Engineer: The target is a thioredoxin-like protein from Aspergillaceae, with the sequence: MTVHNTQTYHLYSYFRSTCTNRVVIAMHLKGIPVEHTYIDLGKAEHERPEFEVLNPSKSVPVLVIKDSNGNETVLTQSIGILEYLEESLPTLTPLLPPSGDAVQRARVREMVNVITNDIQPINDGRVAKRVRAIRGEA

The starting minibinder is: SDEEELRKKANEIMKDVLKFLKERDDDDDDEDEILEAVFAPVLKEIKKLLKKFAKSSDSDDPDSLEAAEAALRYLVIMSFSGFPFSFDFIFQ

Here is the predicted structure of the unmutated complex.
Amino acid sequence: MTVHNTQTYHLYSYFRSTCTNRVVIAMHLKGIPVEHTYIDLGKAEHERPEFEVLNPSKSVPVLVIKDSNGNETVLTQSIGILEYLEESLPTLTPLLPPSGDAVQRARVREMVNVITNDIQPINDGRVAKRVRAIRGEA
Amino acid sequence: SDEEELRKKANEIMKDVLKFLKERDDDDDDEDEILEAVFAPVLKEIKKLLKKFAKSSDSDDPDSLEAAEAALRYLVIMSFSGFPFSFDFIFQ
């Protein structure tokens, strides 16, 4: 336990949100303890007054960071949240090459775009075909 | 070799993420064949990208493996972020 581990994290999330799951998986891989509140968008829970006070845009994910002084910071937008975690907790498991290597960091982001644009659509089709075969569906 | 170590690391990370996502799912349908159907093609494409990354780095740098592992984690995050609901959507 170190002084650097005095912040607490609370994530407002929705299971069926790709953007939310980016943050959830990242925090898992980094080993960051986080409290969850699940917001069911299908039941319009993001429109509740208490959530609107927290995030007027009514979107998920929302990461609430509370420091040892009781100050709260509210972050939205999944990629910005990932960058925050990478920069603020540099001793934890990294998602990017060291900050001094701008080219390698750009190459990683380039590869991420290839996966999200090209590989995920192809993989989804392969998965659907294989799952139907396993389940015997016509 | 560095390629064998990266492959082992990729398997470890992907298994960890898949286990984590399944434990979050209220509807726990653990079907090993479905997991292999998702896992193998994604891993294959990630391996191709990592090989390109290693070549473009052209590095005698001992930190090249660490950079590749970081890249792997980011690629896994992006690849698997939609996984928990893909099966429901696909079968509509």

Analyst: All structures and binding changes here are computational predictions, not measurements.

Engineer: In the binder's second helix, E31 forms a salt bridge with target R135. In its third, I77 lies against target R22, I25, A26, L29 and L95. Is predicted binding lost with E31Q+I77E?

Analyst: Yes, it declines sharply, and no reliable bound structure emerges. Putting a charge among mostly nonpolar side chains is probably costly, but the salt bridge is removed too, so neither substitution can be singled out.

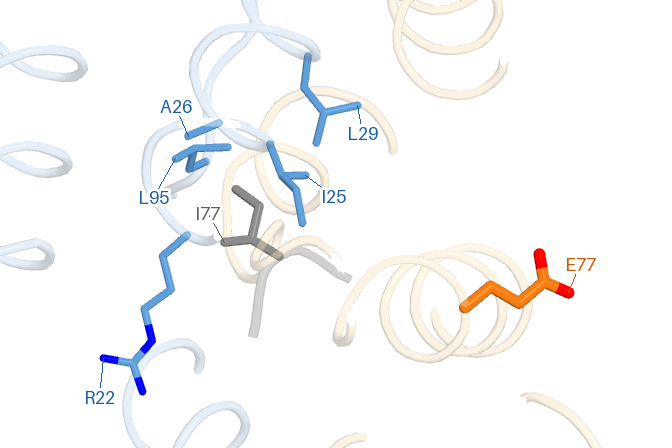
I77E laid onto the earlier pose near target R22, I25, A26, L29 and L95, with the old side chain gray, the new one orange and target residues blue. These views use one predicted model apiece and draw its polar contacts as dashes; the text follows the consensus of the predictions, so the two can differ.

Engineer: In the binder's first helix, F20 rests on target V24 and H28, while D25 grazes target F15. Is F20A+D25E a better predicted binder than the best design so far, the starting one?

Analyst: No, it's predicted to be much poorer, with no dependable pose. Losing the aromatic ring seems a bigger change than lengthening an acid, though the pair cannot separate them.

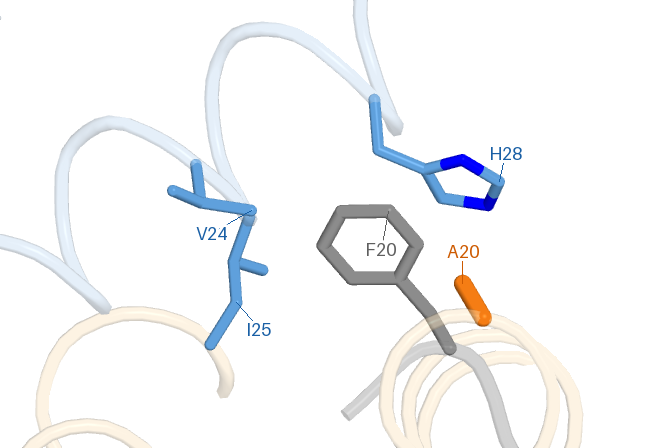
F20A with target V24, I25 and H28.

Engineer: Binder Y74, in the third helix, nestles among target L82, L95, L96, V108 and V112. Would you expect Y74R to loosen the hold?

Analyst: Yes, the predicted hold loosens greatly, and the binder's placement becomes uncertain. Leucines and valines make a greasy pocket that likely suits a ring and poorly compensates arginine's charge.

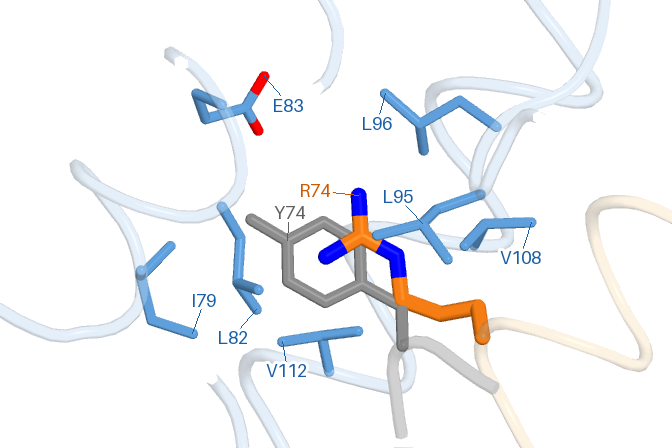
Y74R with target L82, L95, L96, V108 and V112.

Engineer: Back to binder I77, on the target patch around I25 and L29. Does I77Y enhance predicted binding?

Analyst: No, it reduces it drastically, leaving no trustworthy pose. With glutamate also appearing in an unfavorable variant, I infer that this site prefers a compact, nonpolar side chain.

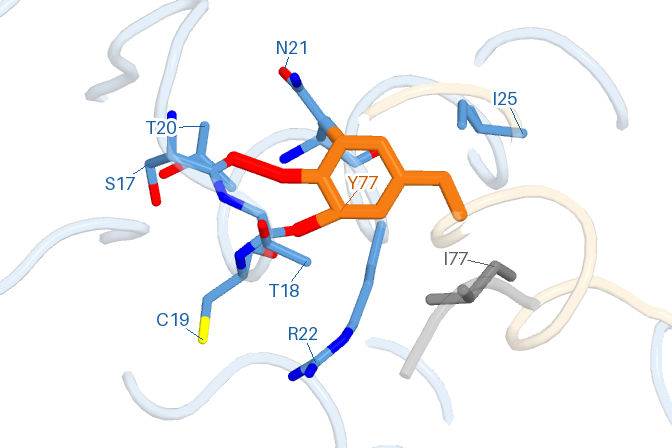
I77Y with target T18, N21, R22 and I25.

Engineer: Binder L49, in the second helix, leans on target M111, and Y74 occupies its leucine and valine pocket. Does L49N+Y74A leave predicted binding intact?

Analyst: No, it impairs it severely, and the complex cannot be modelled with confidence. Asparagine makes one hydrophobic contact polar and alanine would largely empty the pocket. Either could be responsible.

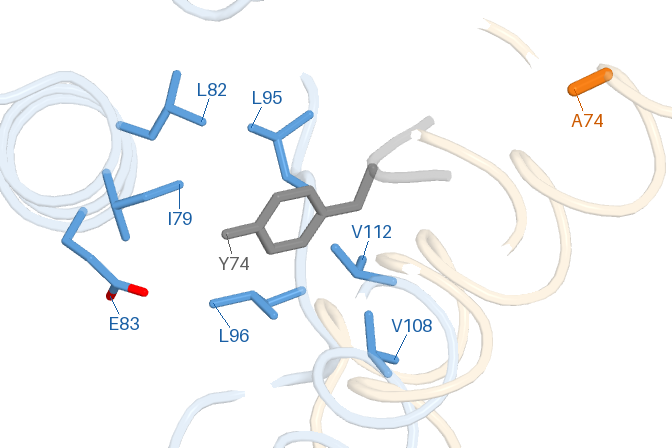
Y74A laid onto the earlier pose, with target L82, L95, L96, V108 and V112.

Engineer: Take binder L49 alone, with its contact to target M111. Is L49A predicted to bind worse than the best design so far?

Analyst: Yes, far worse, again without a credible pose. Leucine probably covers the methionine in a way alanine cannot, and it may also brace the binder's own helices.

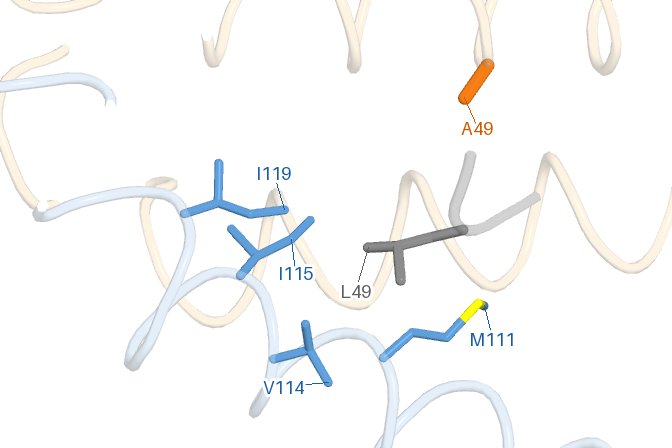
L49A laid onto the earlier pose, with target M111, V114, I115 and I119.

Engineer: Binder M78, in the third helix, contacts target R22, I79, V112 and T116, and has a backbone hydrogen bond to target Q120. Binder F20 covers target V24 and H28. Is predicted binding lost with F20S+M78Y?

Analyst: Yes, it declines. S20 keeps only target H28. Y78 retains target R22, V112 and T116 and reaches L82, but loses I79 and the hydrogen bond. Binder R73 gains target L29, binder R24 leaves target N21 and V24, and binder A71 leaves target V108. Thinner packing is a plausible cause, but I can't assign it to either substitution.

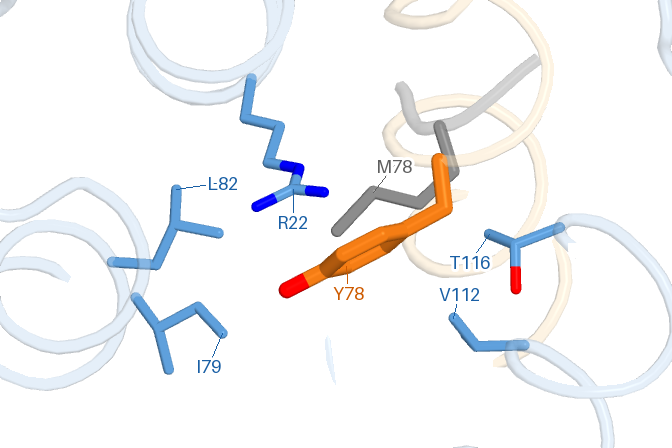
M78Y with target R22, I79, L82, V112 and T116.

Engineer: Binder D27 sits in a loop and has no lasting contact with the target. Does D27L make a better predicted binder than the best design so far?

Analyst: Yes, it's modelled as the better binder, so D27L is carried forward. L27 only brushes target R135, and binder R24 stops resting on target V24, so the contacts don't explain the gain. Removing a charge from a very acidic stretch might help the loop settle.

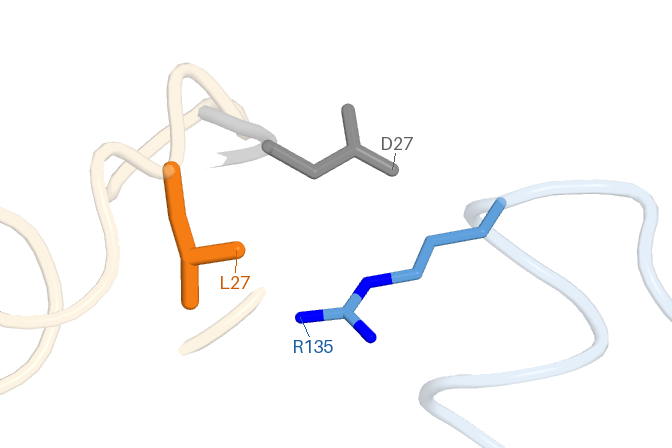
D27L near target R135, with the old binder laid onto the new pose.

Engineer: In that design, binder D25 in the first helix makes no consistent target contact. Would you expect D25L to loosen the hold?

Analyst: No, the predicted hold is about the same, and D25 stays. L25 settles against target F15, while binder R24 regains target V24 but loses its hydrogen bond to target N21. These changes may offset each other.

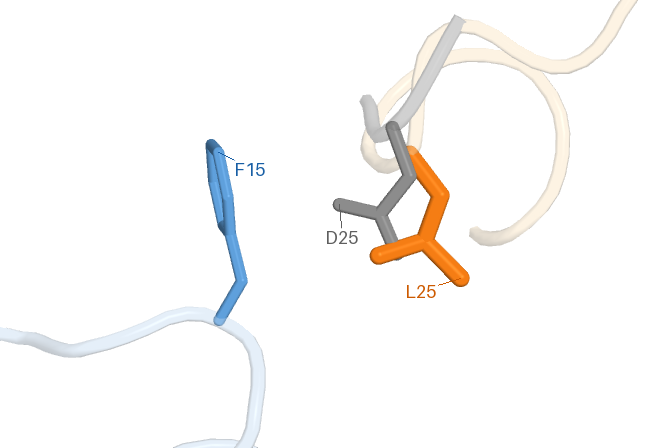
D25L with target F15.

Engineer: Q92, the binder's C-terminal residue, has no regular partner on the target. Does Q92E enhance predicted binding?

Analyst: No, it's effectively unaltered, so we keep glutamine. E92 finds no partner either, although binder R24 returns to target V24. The added charge presumably faces solvent.

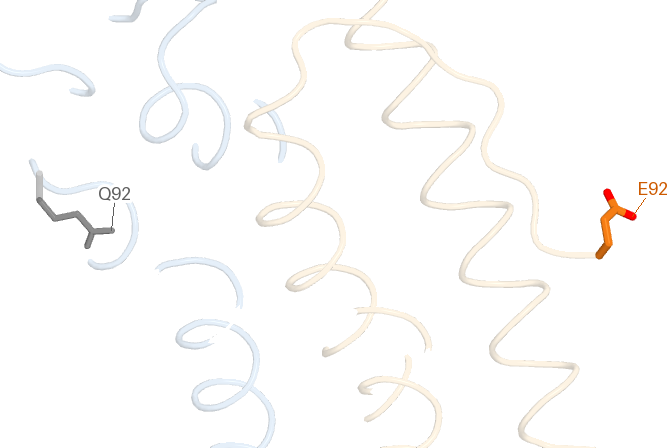
Q92E, with the old binder laid onto the new pose and no target residue close enough to draw.

Engineer: Binder F53, in the second helix, now lies on target V108 and M111. Does F53V leave predicted binding intact?

Analyst: Yes, essentially untouched, though with no gain to carry forward. V53 gives up target V108 but keeps M111. A smaller hydrophobic side chain apparently suffices here.

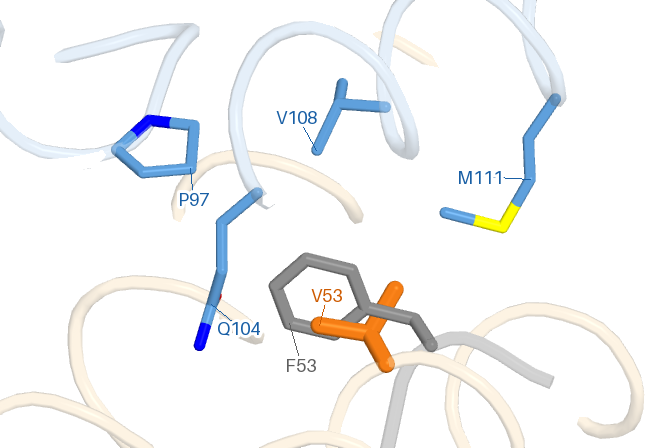
F53V with target P97, Q104, V108 and M111.

Engineer: Neither K52, in the binder's second helix, nor Q92 steadily touches the target. Is K52H+Q92Y predicted to bind worse than the best design so far?

Analyst: No, it's predicted to be equivalent, and we leave it aside. Neither new side chain engages the target, but the binder shifts. Its D26 meets target Y38, its L27 and E31 meet target F15, and its L75 leaves target I115. The rearrangement seems to bring no net benefit.

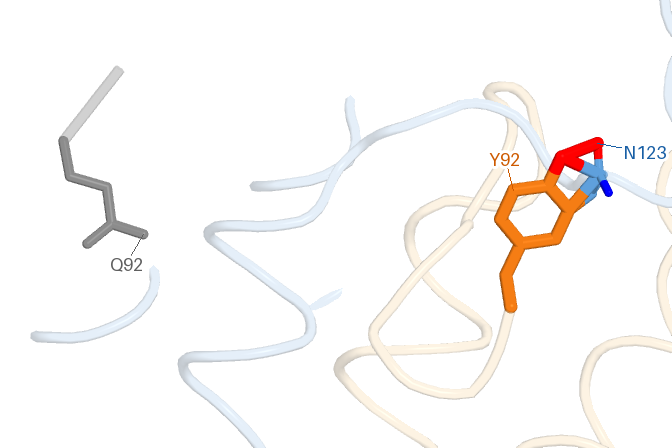
Q92Y near target N123, with the old binder laid onto the new pose.

Engineer: Return to binder F20, lying across target V24 and H28. Is predicted binding lost with F20T alone?

Analyst: Yes, it falls steeply. T20 touches and hydrogen-bonds to target H28 but misses V24. The pose moves, and binder D88 forms a salt bridge with target R16. These polar gains apparently cannot replace the ring's broad surface, which fits the declines in the variants containing alanine or serine here.

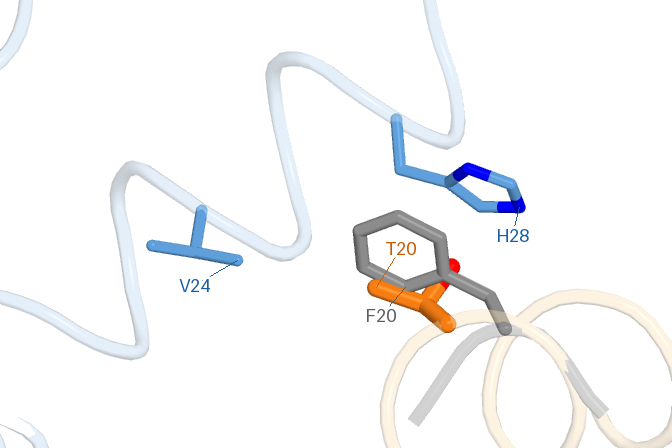
F20T with target V24 and H28.

Engineer: Its neighbor in the binder, L21, sits against target I25. Is L21S a better predicted binder than the best design so far?

Analyst: No, it's predicted to be far poorer. S21 no longer holds that contact, and the binder changes position. Serine is probably too short and polar to cover the isoleucine and steady the first helix.

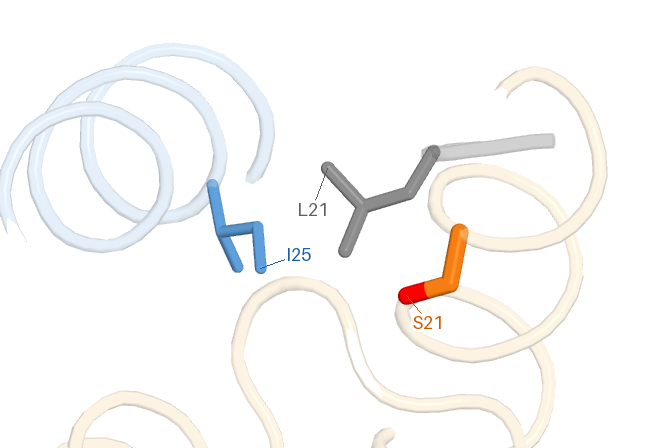
L21S with target I25.

Engineer: Binder Q92 remains without a stable target contact. Would you expect Q92M to loosen the hold?

Analyst: No, the predicted hold is unchanged, and glutamine stays. M92 doesn't engage the target either. Acidic, aromatic and sulfur-containing replacements have all made little difference, suggesting this terminus contributes little.

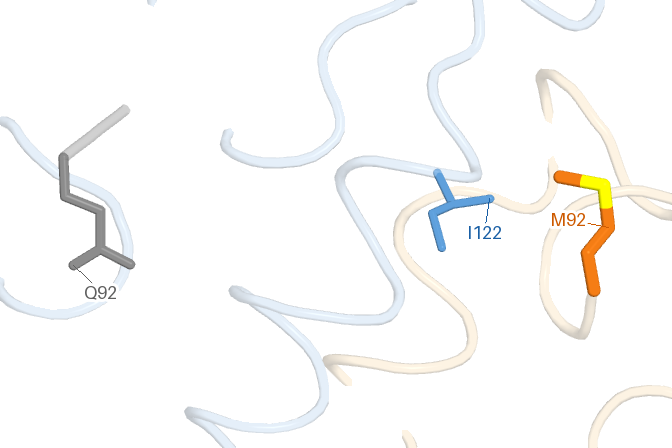
Q92M near target I122, with the old binder laid onto the new pose.

Engineer: D30 and A40, both in the binder's second helix, make no sustained target contacts. Does D30E+A40E enhance predicted binding?

Analyst: Yes, it enhances it, and both substitutions join D27L in the best design so far. E30 lies against target R135 and forms a salt bridge with it, while E40 stays out of contact. Glutamate's extra methylene plausibly gives the reach that aspartate lacks, but neither substitution is tested alone, so the credit is uncertain.

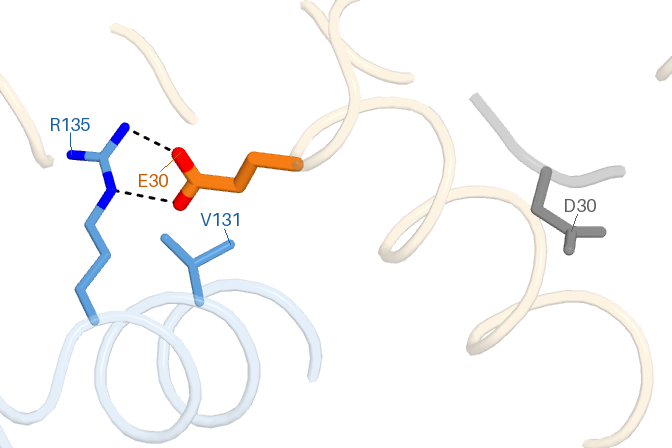
D30E with target V131 and R135, with the old binder laid onto the new pose.

Engineer: Binder G82, in the third helix, just skims target T18 and Q120. Does G82E leave predicted binding intact?

Analyst: No, it impairs it, so glycine stays. E82 does form a salt bridge with target R22. The likely cost is fitting a long, charged side chain into a tight space and stripping away its water.

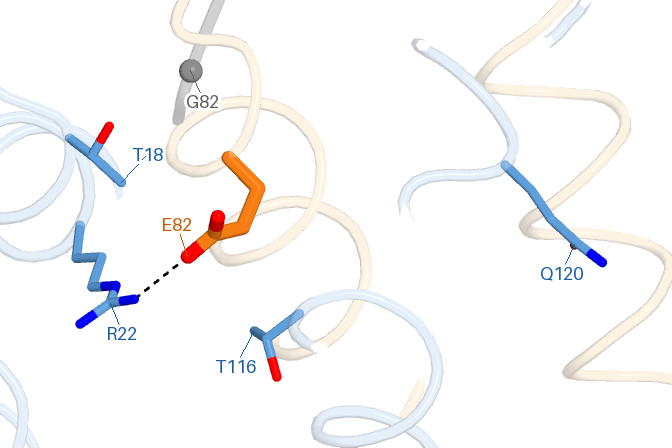
G82E with target T18, R22, T116 and Q120.

Engineer: Binder F80, in the same helix, only lightly touches target I25. Is F80L predicted to bind worse than the best design so far?

Analyst: No, it's equivalent in the prediction, and F80 is retained. L80 makes the same glancing contact, so the ring itself probably adds little.

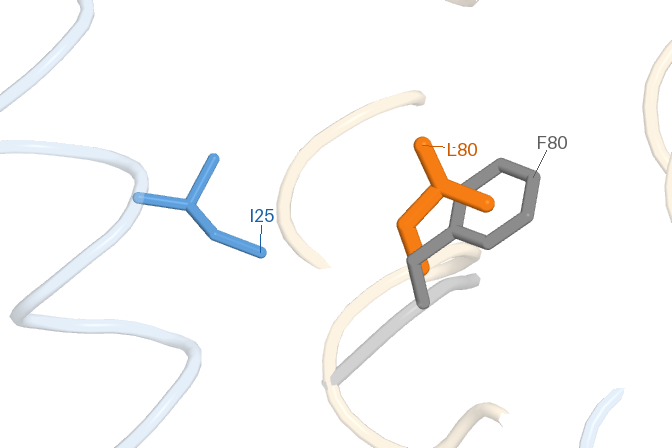
F80L with target I25.

Engineer: Which design comes out best overall?

Analyst: The one with D27L+D30E+A40E. It has a confidently modelled interface and is predicted to bind far better than the start. Its sequence is: SDEEELRKKANEIMKDVLKFLKERDDLDDEEDEILEAVFEPVLKEIKKLLKKFAKSSDSDDPDSLEAAEAALRYLVIMSFSGFPFSFDFIFQ

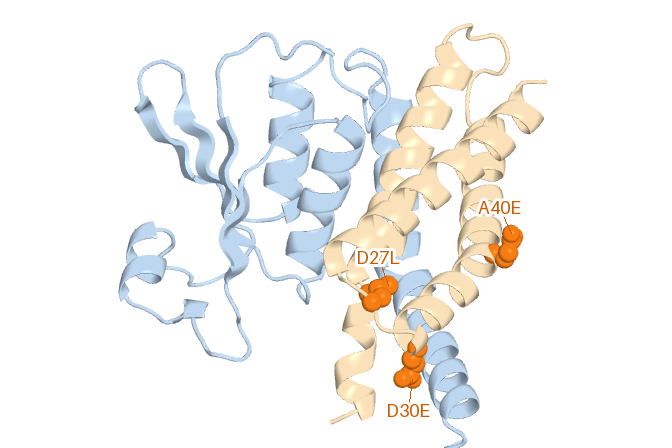
The whole final complex, with the target pale blue, the binder pale orange and side chains that differ from the start as orange spheres.

Engineer: What does this target want from a binder?

Analyst: The predictions favor a well-fitted hydrophobic center. On the binder's third helix, that means Y74's ring among target L82, L95, L96, V108 and V112, and compact I77 against target I25, A26 and L29. Binder M78 sits beside them, though it is never changed alone. On the first helix, they favor an aromatic F20 over target V24 and H28, and nonpolar L21 on target I25. On the second, they favor leucine at 49 against target M111.

Both predicted gains arise at the periphery, one with leucine at binder position 27, the other with glutamates at 30 and 40, of which E30 pairs with target R135. Binder positions 25, 52, 53, 80 and 92 tolerate the replacements tried.

The predictions argue against shrinking binder F20, L21 or L49, putting arginine at 74 or tyrosine at 77, and replacing G82 with glutamate. They favor keeping the close nonpolar fit, even when a substitution offers a new hydrogen bond or salt bridge.